Researcher: The target is a bacterial RNase H type-1 domain-containing protein: MASTSDGPPTEEVVLYVDGAARGNPGKAGIGVVLRDKRDKVIEEAGQYIGETTNNVAEYRALLEGLKRSLARGVKRVEIFSDSELMVRQINGKYRVKSQSLLHLYMEAMKLLSSLTHWKIAHIPRERNSRADALANMAIDARKGIGARE

The starting nanobody, numbered sequentially, is: QVQLVESGGGLVQAGGSLRLSCAASRRPDGNYTMAWFRQAPGKEREFVAKIMLFIDLPTYGDSVKGRFTISRDKGKNTVYLQMDSLKPEDTAVYYCAAASGFTGGLEPSDFDYWGQGTQVTVSS

The predicted pose of the binder on its target:
């Protein structure tokens, strides 16, 4: 048998993350969407995270997505974010200057280092619409939003 | 251009230890990643370990996790691979590699610069 009828291995995911804040700082939420390589949603969640800045929300979204991926035994992750700053910082192209971001950055890098493969790339906001919706729904509801498959 | 020179290879008994060094001729501008790969006869190059320099975060291949440690000399452009509890299946040519920036990949194609390799032989 060259392949299974169940589709691609579950050990690989495509992760979409978004942090949203209403004000900078302001009421903030995060959204995460885990998809398999066939673009099927395997998990999604939104979470209200209190008041914080846009950049902190973006990093917290990444951390949540990575934690959920690792909890599933995922070993390979392709990550999409509409935060150009975070993407460049994670790729080692920008220095993290902010004290408030430094510990989040280091935690993210530690989680990434436990994977056998990771890639992070910037995408336009319109291509990140589901993660954005989850983040905003969580802000509006002031609680967690989620579905598992 | 970055040139990588490995040293420290040799013959060692099973259960023994060996420390490899990789000296880089110059530091690339910005952050970078250094790695060790190995190639046993008749096999493809296998990822062993990498370290994202200046944040000093290592990643290990499953077959060496817990036995090998990658580290750097903060005062030199040098990376080390401490190999403990060596097994005959660790016998291979060990190559040092480097890439600009931080890479999440573990494939040879993810690295831009390569050394010539150093032989490690573990006898039973």
């Amino acid at each position: 048998m060259a392949s299974t009828s169940d589709g691609p291995p579950t050990e690989e995911v495509v992760l979409y993350v978004d942090g949203a804040a209403r004000g900078n700082p302001g009421k903030a939420g995060i959204g995460v969407v885990l998809r398999d390589k066939r673009d099927k949603v395997i998990e999604e969640a939104g979470q209200y995270i209190g008041e914080t800045t846009n950049n902190v929300a973006e990093y917290r979204a990444l951390l949540e997505g990575l934690k959920r991926s690792l909890a599933r035994g995922v070993k390979r992750v392709e990550i999409f974010s509409d935060s150009e700053l975070m993407v460049r910082q994670i790729n080692g192209k920008y220095r993290v200057k902010s004290q408030s971001l430094l510990h989040l950055y280091m935690e993210a890098m530690k989680l990434l280092s436990s994977l056998t493969h990771w890639k992070i790339a910037h995408i336009p906001r319109e291509r990140n619409s589901r993660a954005d919706a989850l983040a905003n729904m969580a802000i509006d509801a002031r609680k967690g939003i989620g579905a598992r498959e | 251009q970055v040139q990588l020179v490995e040293s420290g290879g040799g013959l060692v008994q099973a259960g023994g230890s060996l420390r490899l060094s990789c000296a880089a001729s110059r530091r690339p501008d910005g952050n970078y990643t250094m790695a060790w790969f190995r190639q046993a006869p008749g096999k493809e190059r296998e990822f062993v370990a990498k370290i994202m320099l200046f944040i000093d975060l290592p990643t290990y291949g499953d077959s060496v996790k817990g036995r090998f440690t990658i580290s750097r000399d903060k005062g030199k452009n040098t990376v080390y691979l401490q190999m403990d509890s060596l097994k005959p299946e660790d016998t291979a040519v060990y190559y040092c590699a480097a890439a600009s920036g931080f890479t999440g990949g573990l494939e040879p194609s993810d690295f831009d610069y390569w050394g010539q390799g150093t032989q490690v032989t573990v006898s039973s």

Modeller: All structures and binding effects here are computed predictions, with no experimental measurements behind them.

Researcher: The binder's G101, in CDR3, grazes the target's N91 and K93. If we introduce G101->S, should we expect an improvement?

Modeller: No, expect a decline, with no reliable binding pose. The loop may need glycine's flexibility or lack room for a side chain.

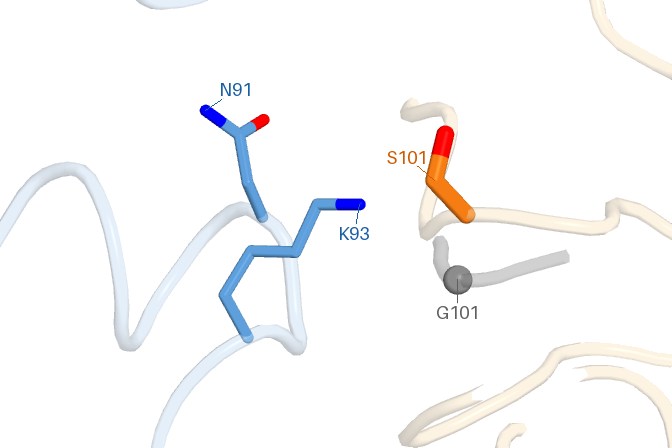
G101->S beside target N91 and K93, with the old side chain gray, the new one orange and target residues blue. Each close-up shows one of several predicted models, with close polar atoms joined by dashes; the text counts only contacts that most of the models share.

Researcher: CDR3's L106 rests against the target's T116. Does L106->F strengthen binding?

Modeller: No, predicted binding gets weaker. The complex becomes uncertain, perhaps because a rigid ring fits poorly beside T116.

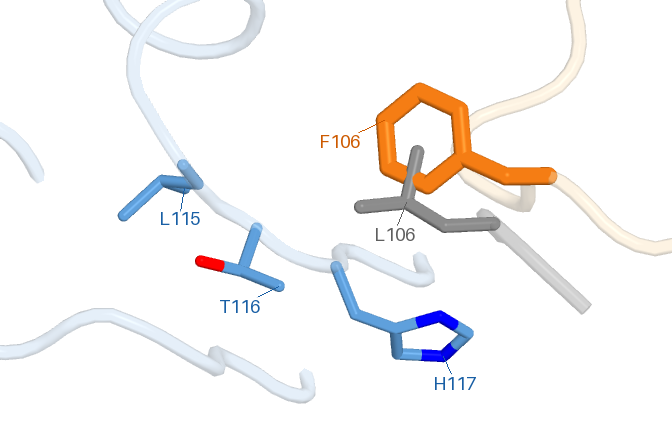
L106->F near target L115, T116 and H117.

Researcher: Like G101, the binder's S100 brushes the target's K93. Is S100->K + G101->L bad news?

Modeller: Yes, the prediction is much worse, with no settled pose. Lysine might repel K93 and leucine might crowd the loop, but their effects can't be separated.

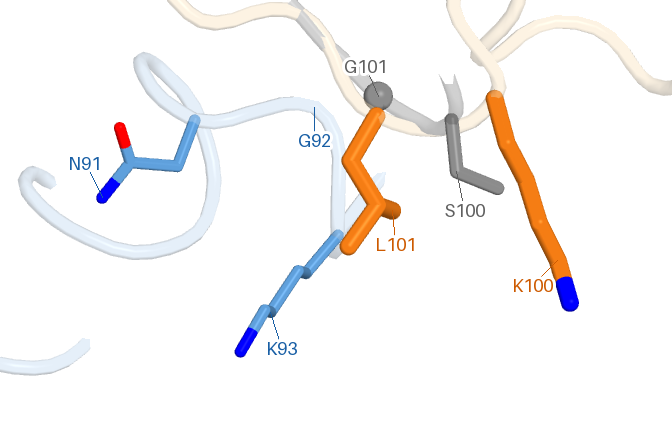
S100->K + G101->L near target N91, G92 and K93.

Researcher: CDR2's L57 packs against the target's helical M109, while G101 skims N91 and K93. Should we expect a gain from L57->I + G101->Y?

Modeller: No, expect a steep decline. No convincing pose emerges. Losing G101 may be enough to hurt, though isoleucine could contribute.

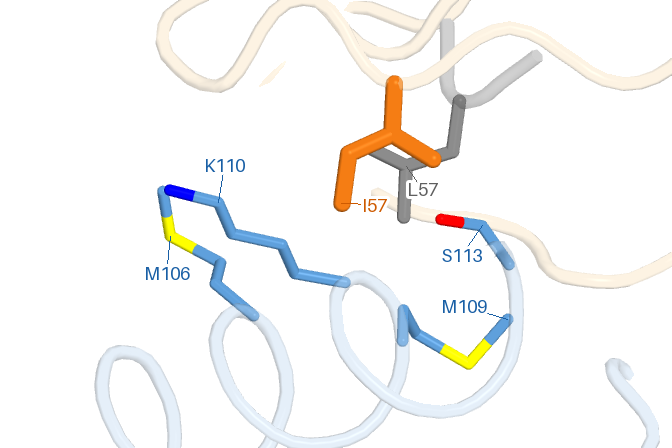
L57->I near target M106, M109, K110 and S113.

Researcher: CDR3's G105 lightly touches the target's strand at H117 and W118. Does G105->L strengthen binding?

Modeller: No, modelled binding is far weaker and the placement unreliable. Leucine may prevent the neighbouring G104 from pairing with that strand.

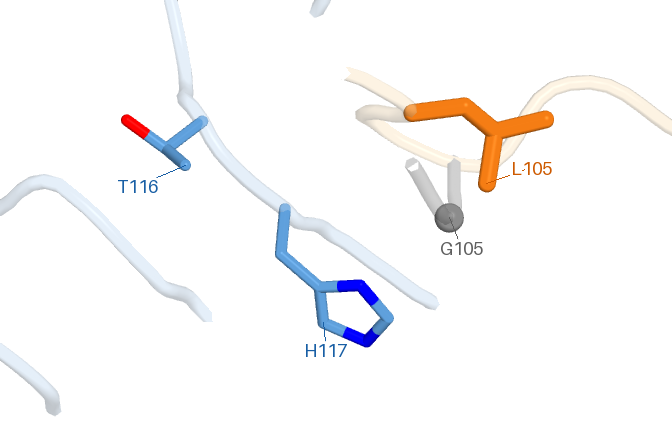
G105->L near target T116 and H117.

Researcher: CDR1's N31 hydrogen-bonds to the target's G92 backbone, and L57 lies on its M109. Is N31->S + L57->D bad news?

Modeller: Yes, very bad in the prediction, which finds no dependable pose. Serine may be too short for the bond, and aspartate puts charge against a greasy methionine. Either could be responsible.

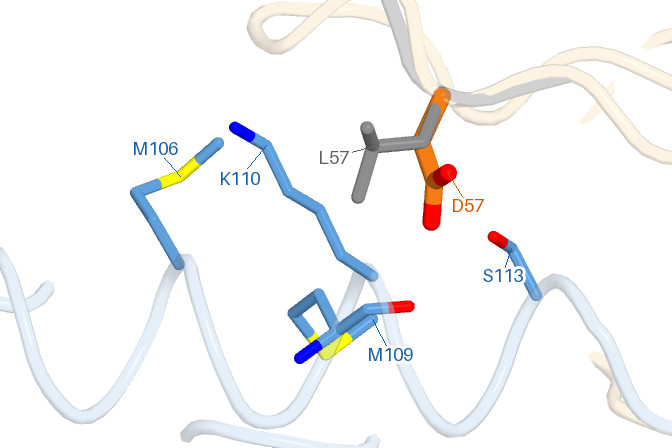
L57->D, overlaid on the earlier pose, near target M109, K110 and S113.

Researcher: The binder's G104 forms a backbone-to-backbone hydrogen bond with the target's W118, and L57 covers M109. Should we expect L57->F + G104->Y to help?

Modeller: No, expect a large decline, without a trustworthy pose. Tyrosine could obstruct the backbone pairing, although the ring at 57 may also fit badly.

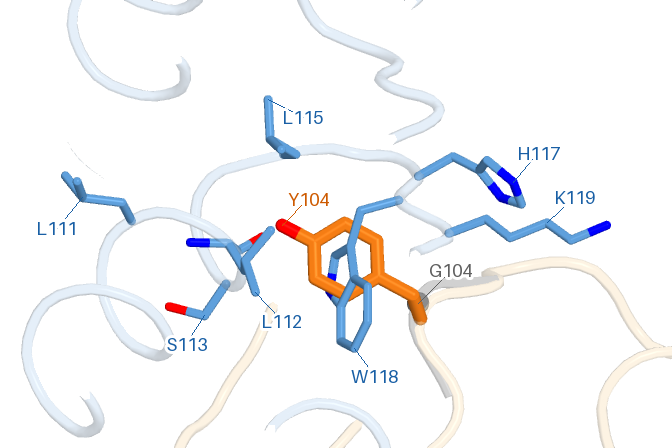
G104->Y, overlaid on the earlier pose, near target L115, H117 and W118.

Researcher: CDR3's F102 pairs backbones with the target's N91 and packs against N91, G92 and M109. Does F102->H strengthen binding?

Modeller: Yes, predicted binding is much stronger, making this the running best. Histidine keeps those contacts, hydrogen-bonds to the target's I90 backbone and packs against W118. Its ring probably suits a site that combines hydrophobic surface with polar backbone.

Elsewhere, the binder's F54 and I55 gain contact with the target's R95 and Y105, respectively. The binder's N31 loses its bond to G92, and its M52 no longer packs on W118.

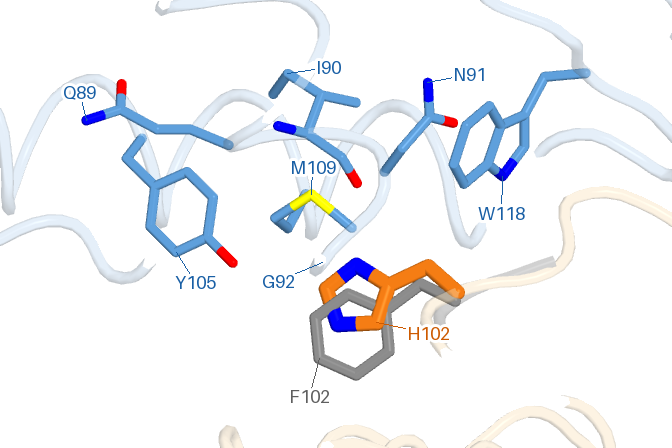
F102->H among target I90, N91, G92, M109 and W118.

Researcher: With H102 carried forward, N31 and L106 only graze the target's G92 and T116, respectively. Is N31->R + L106->G bad news?

Modeller: Yes, the prediction falls far below the running best and loses a clear pose. Arginine may be unwelcome near the target's positive K93 and R95, or glycine may loosen CDR3.

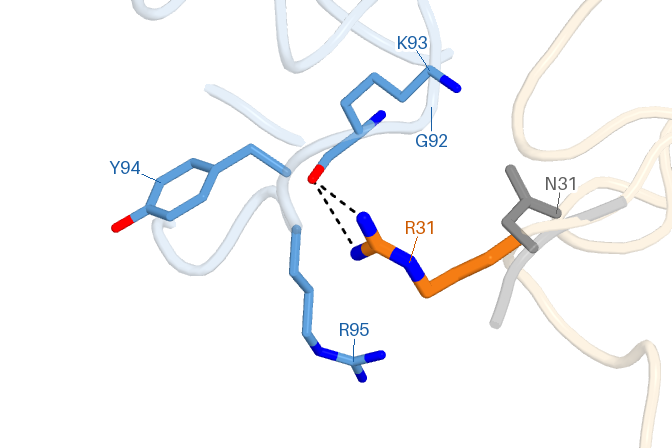
N31->R near target G92, K93, Y94 and R95.

Researcher: CDR2's I55 sits against the target's Y105, M106 and M109, while G101 brushes N91, G92 and K93. Should we expect an improvement from I55->F + G101->R?

Modeller: No, expect a sharp decline, with the pose in doubt. Phenylalanine might overfill the helix contact, but replacing G101 is already suspect.

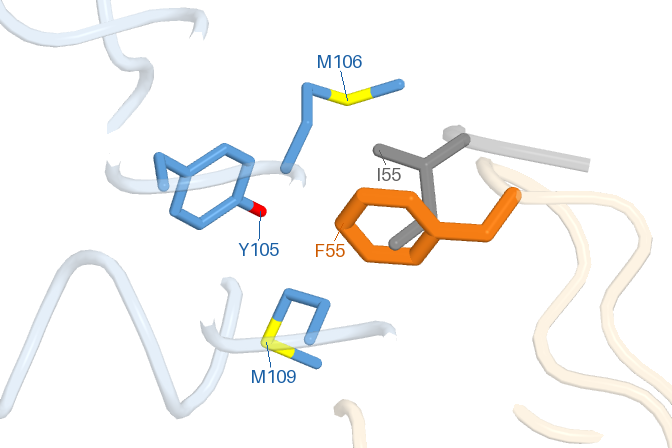
I55->F against target Y105, M106 and M109.

Researcher: CDR2's F54 lies against the target's R95, and L57 against M109 and S113. Does F54->G + L57->I strengthen binding?

Modeller: No, it is predicted to weaken. G54 makes no lasting contact, and I57 keeps M109 but loses S113. Removing a ring that can stack on arginine is a plausible cost, though it isn't isolated here.

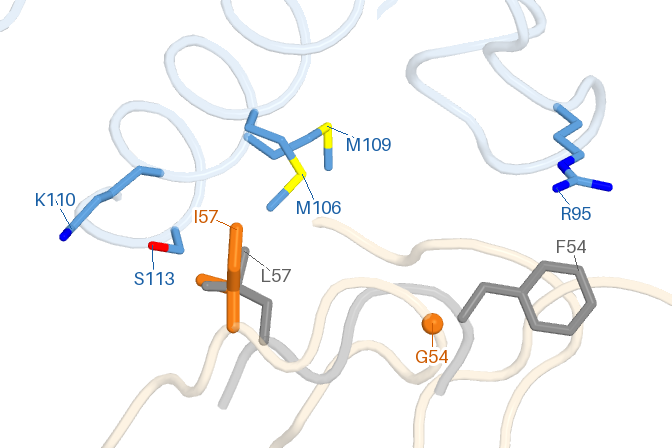
F54->G + L57->I near target R95, M109 and S113.

Researcher: CDR3's T103 just reaches the target's W118. Is T103->Y bad news?

Modeller: Yes, the computed result is much worse, and the binder has no assured placement. A large ring between H102 and G104 may disturb their backbone bonds to the target.

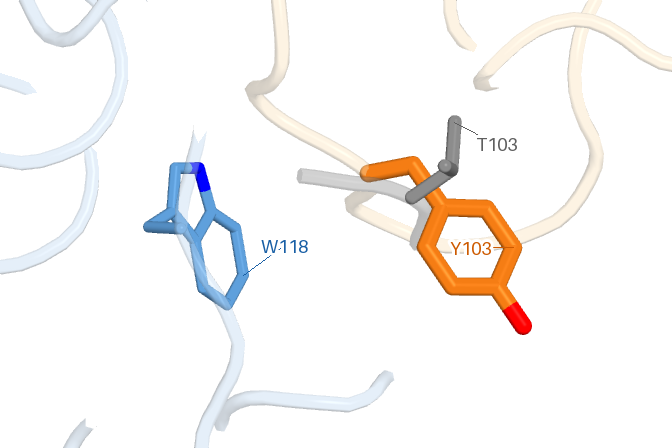
T103->Y beside target W118.

Researcher: In the running best, S100 hydrogen-bonds to the target's K93, and L106 skims T116. Should we expect S100->Y + L106->I to help?

Modeller: Yes, an improvement is expected, and both mutations join the running best. Y100 packs against K93 in place of the hydrogen bond, while I106 still only skims T116. A ring lying along lysine's hydrocarbon stem could explain the gain, but neither mutation can be credited alone.

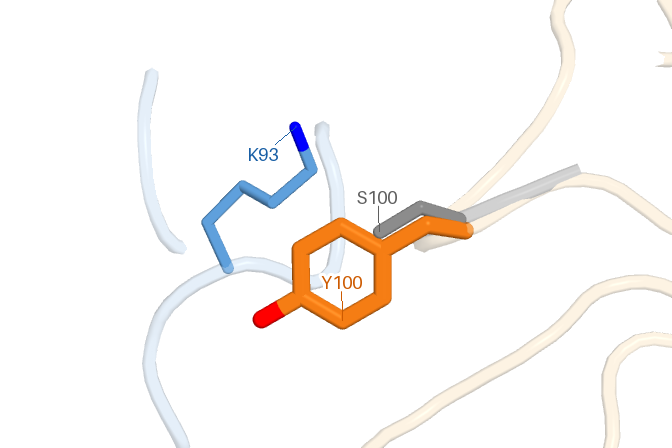
S100->Y beside target K93.

Researcher: L57 still rests on the target's M109. Does L57->V strengthen binding?

Modeller: No, predicted binding gets far weaker. Valine loses M109 and merely brushes S113, so it is probably too short to cover the hydrophobic patch.

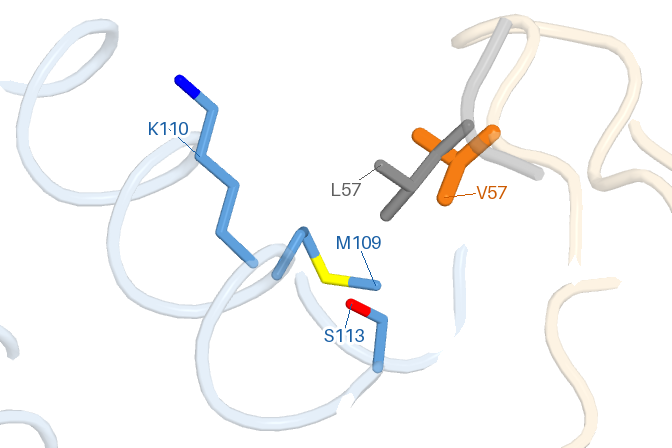
L57->V near target M109, K110 and S113.

Researcher: F54 still lies against the target's R95. Is F54->L bad news?

Modeller: Yes, the modelled loss is large. Leucine makes only glancing contact with the target's G92 and R95. That suggests arginine's flat, charged end favors an aromatic face over simple hydrophobic bulk.

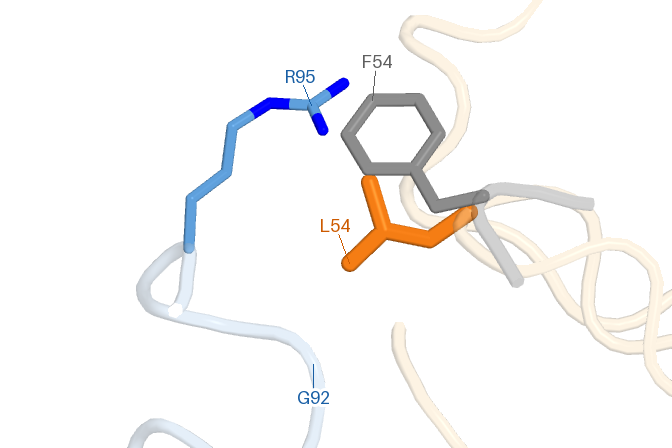
F54->L near target G92 and R95.

Researcher: The binder's I106 has only light contact with the target's T116. If we introduce I106->F, should we expect an improvement?

Modeller: No, expect a large decline and an unreliable pose. As before, the ring seems poorly suited to this position.

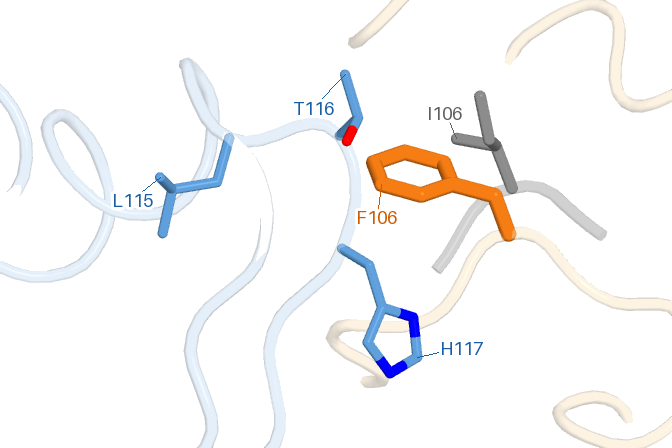
I106->F near target L115, T116 and H117.

Researcher: From that same light contact with T116, does I106->R strengthen binding?

Modeller: Yes, predicted binding strengthens, and this becomes the running best. Arginine packs against T116 and hydrogen-bonds to the backbone of the target's S113 and L115. Its flexible chain probably delivers hydrogen-bond donors to carbonyls at the helix end, which leucine, isoleucine and phenylalanine side chains cannot do.

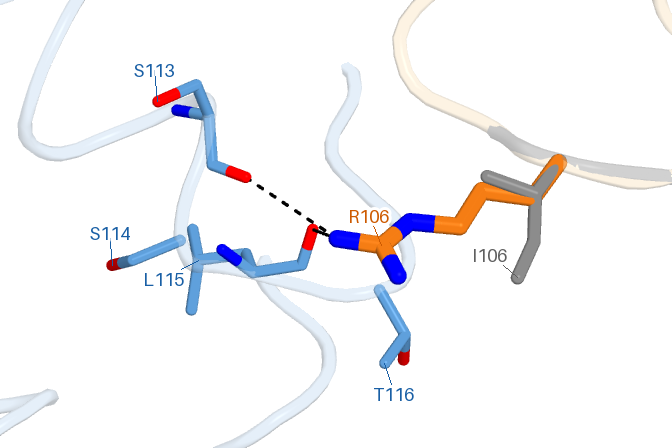
I106->R near target S113, S114, L115 and T116.

Researcher: Which design is best overall?

Modeller: The one carrying S100->Y + F102->H + L106->R relative to the start. It is predicted to bind far better, with a confidently modelled interface: QVQLVESGGGLVQAGGSLRLSCAASRRPDGNYTMAWFRQAPGKEREFVAKIMLFIDLPTYGDSVKGRFTISRDKGKNTVYLQMDSLKPEDTAVYYCAAAYGHTGGREPSDFDYWGQGTQVTVSS

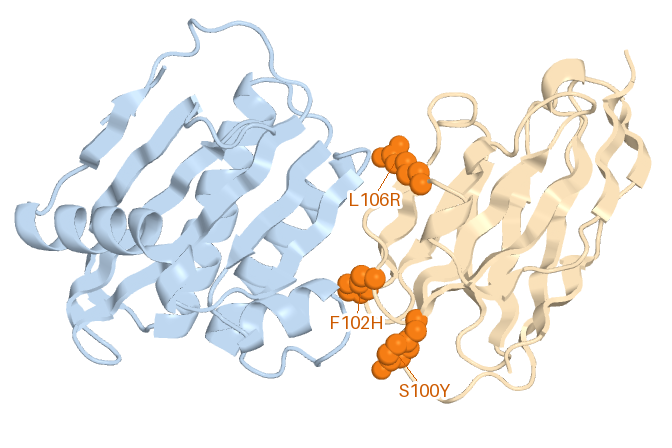
The final complex, with the target pale blue, the binder pale orange and side chains that differ from the start as orange spheres.

Researcher: What does this target want from a binder?

Modeller: The predictions favor hydrogen bonds to its exposed backbone. In the final design, the binder's H102 bonds to the target's I90, N91 and G92, G104 pairs with W118, R106 reaches S113 and L115, and N31 again bonds to G92. Histidine at 102 and arginine at 106 each help as single mutations.

They also favor hydrophobic cover for the target's helix around M109, supplied by the binder's M52, I55 and L57. Aromatic rings appear to suit the target's basic residues, with F54 on R95 and, less certainly, Y100 on K93.

The predictions argue against shortening the binder's L57, removing the ring at 54 or placing phenylalanine at 106. They favor keeping glycine at 101 and avoiding bulk at 103 and 105, even though these positions make little contact. The same caution probably applies to G104, which changes only alongside another mutation.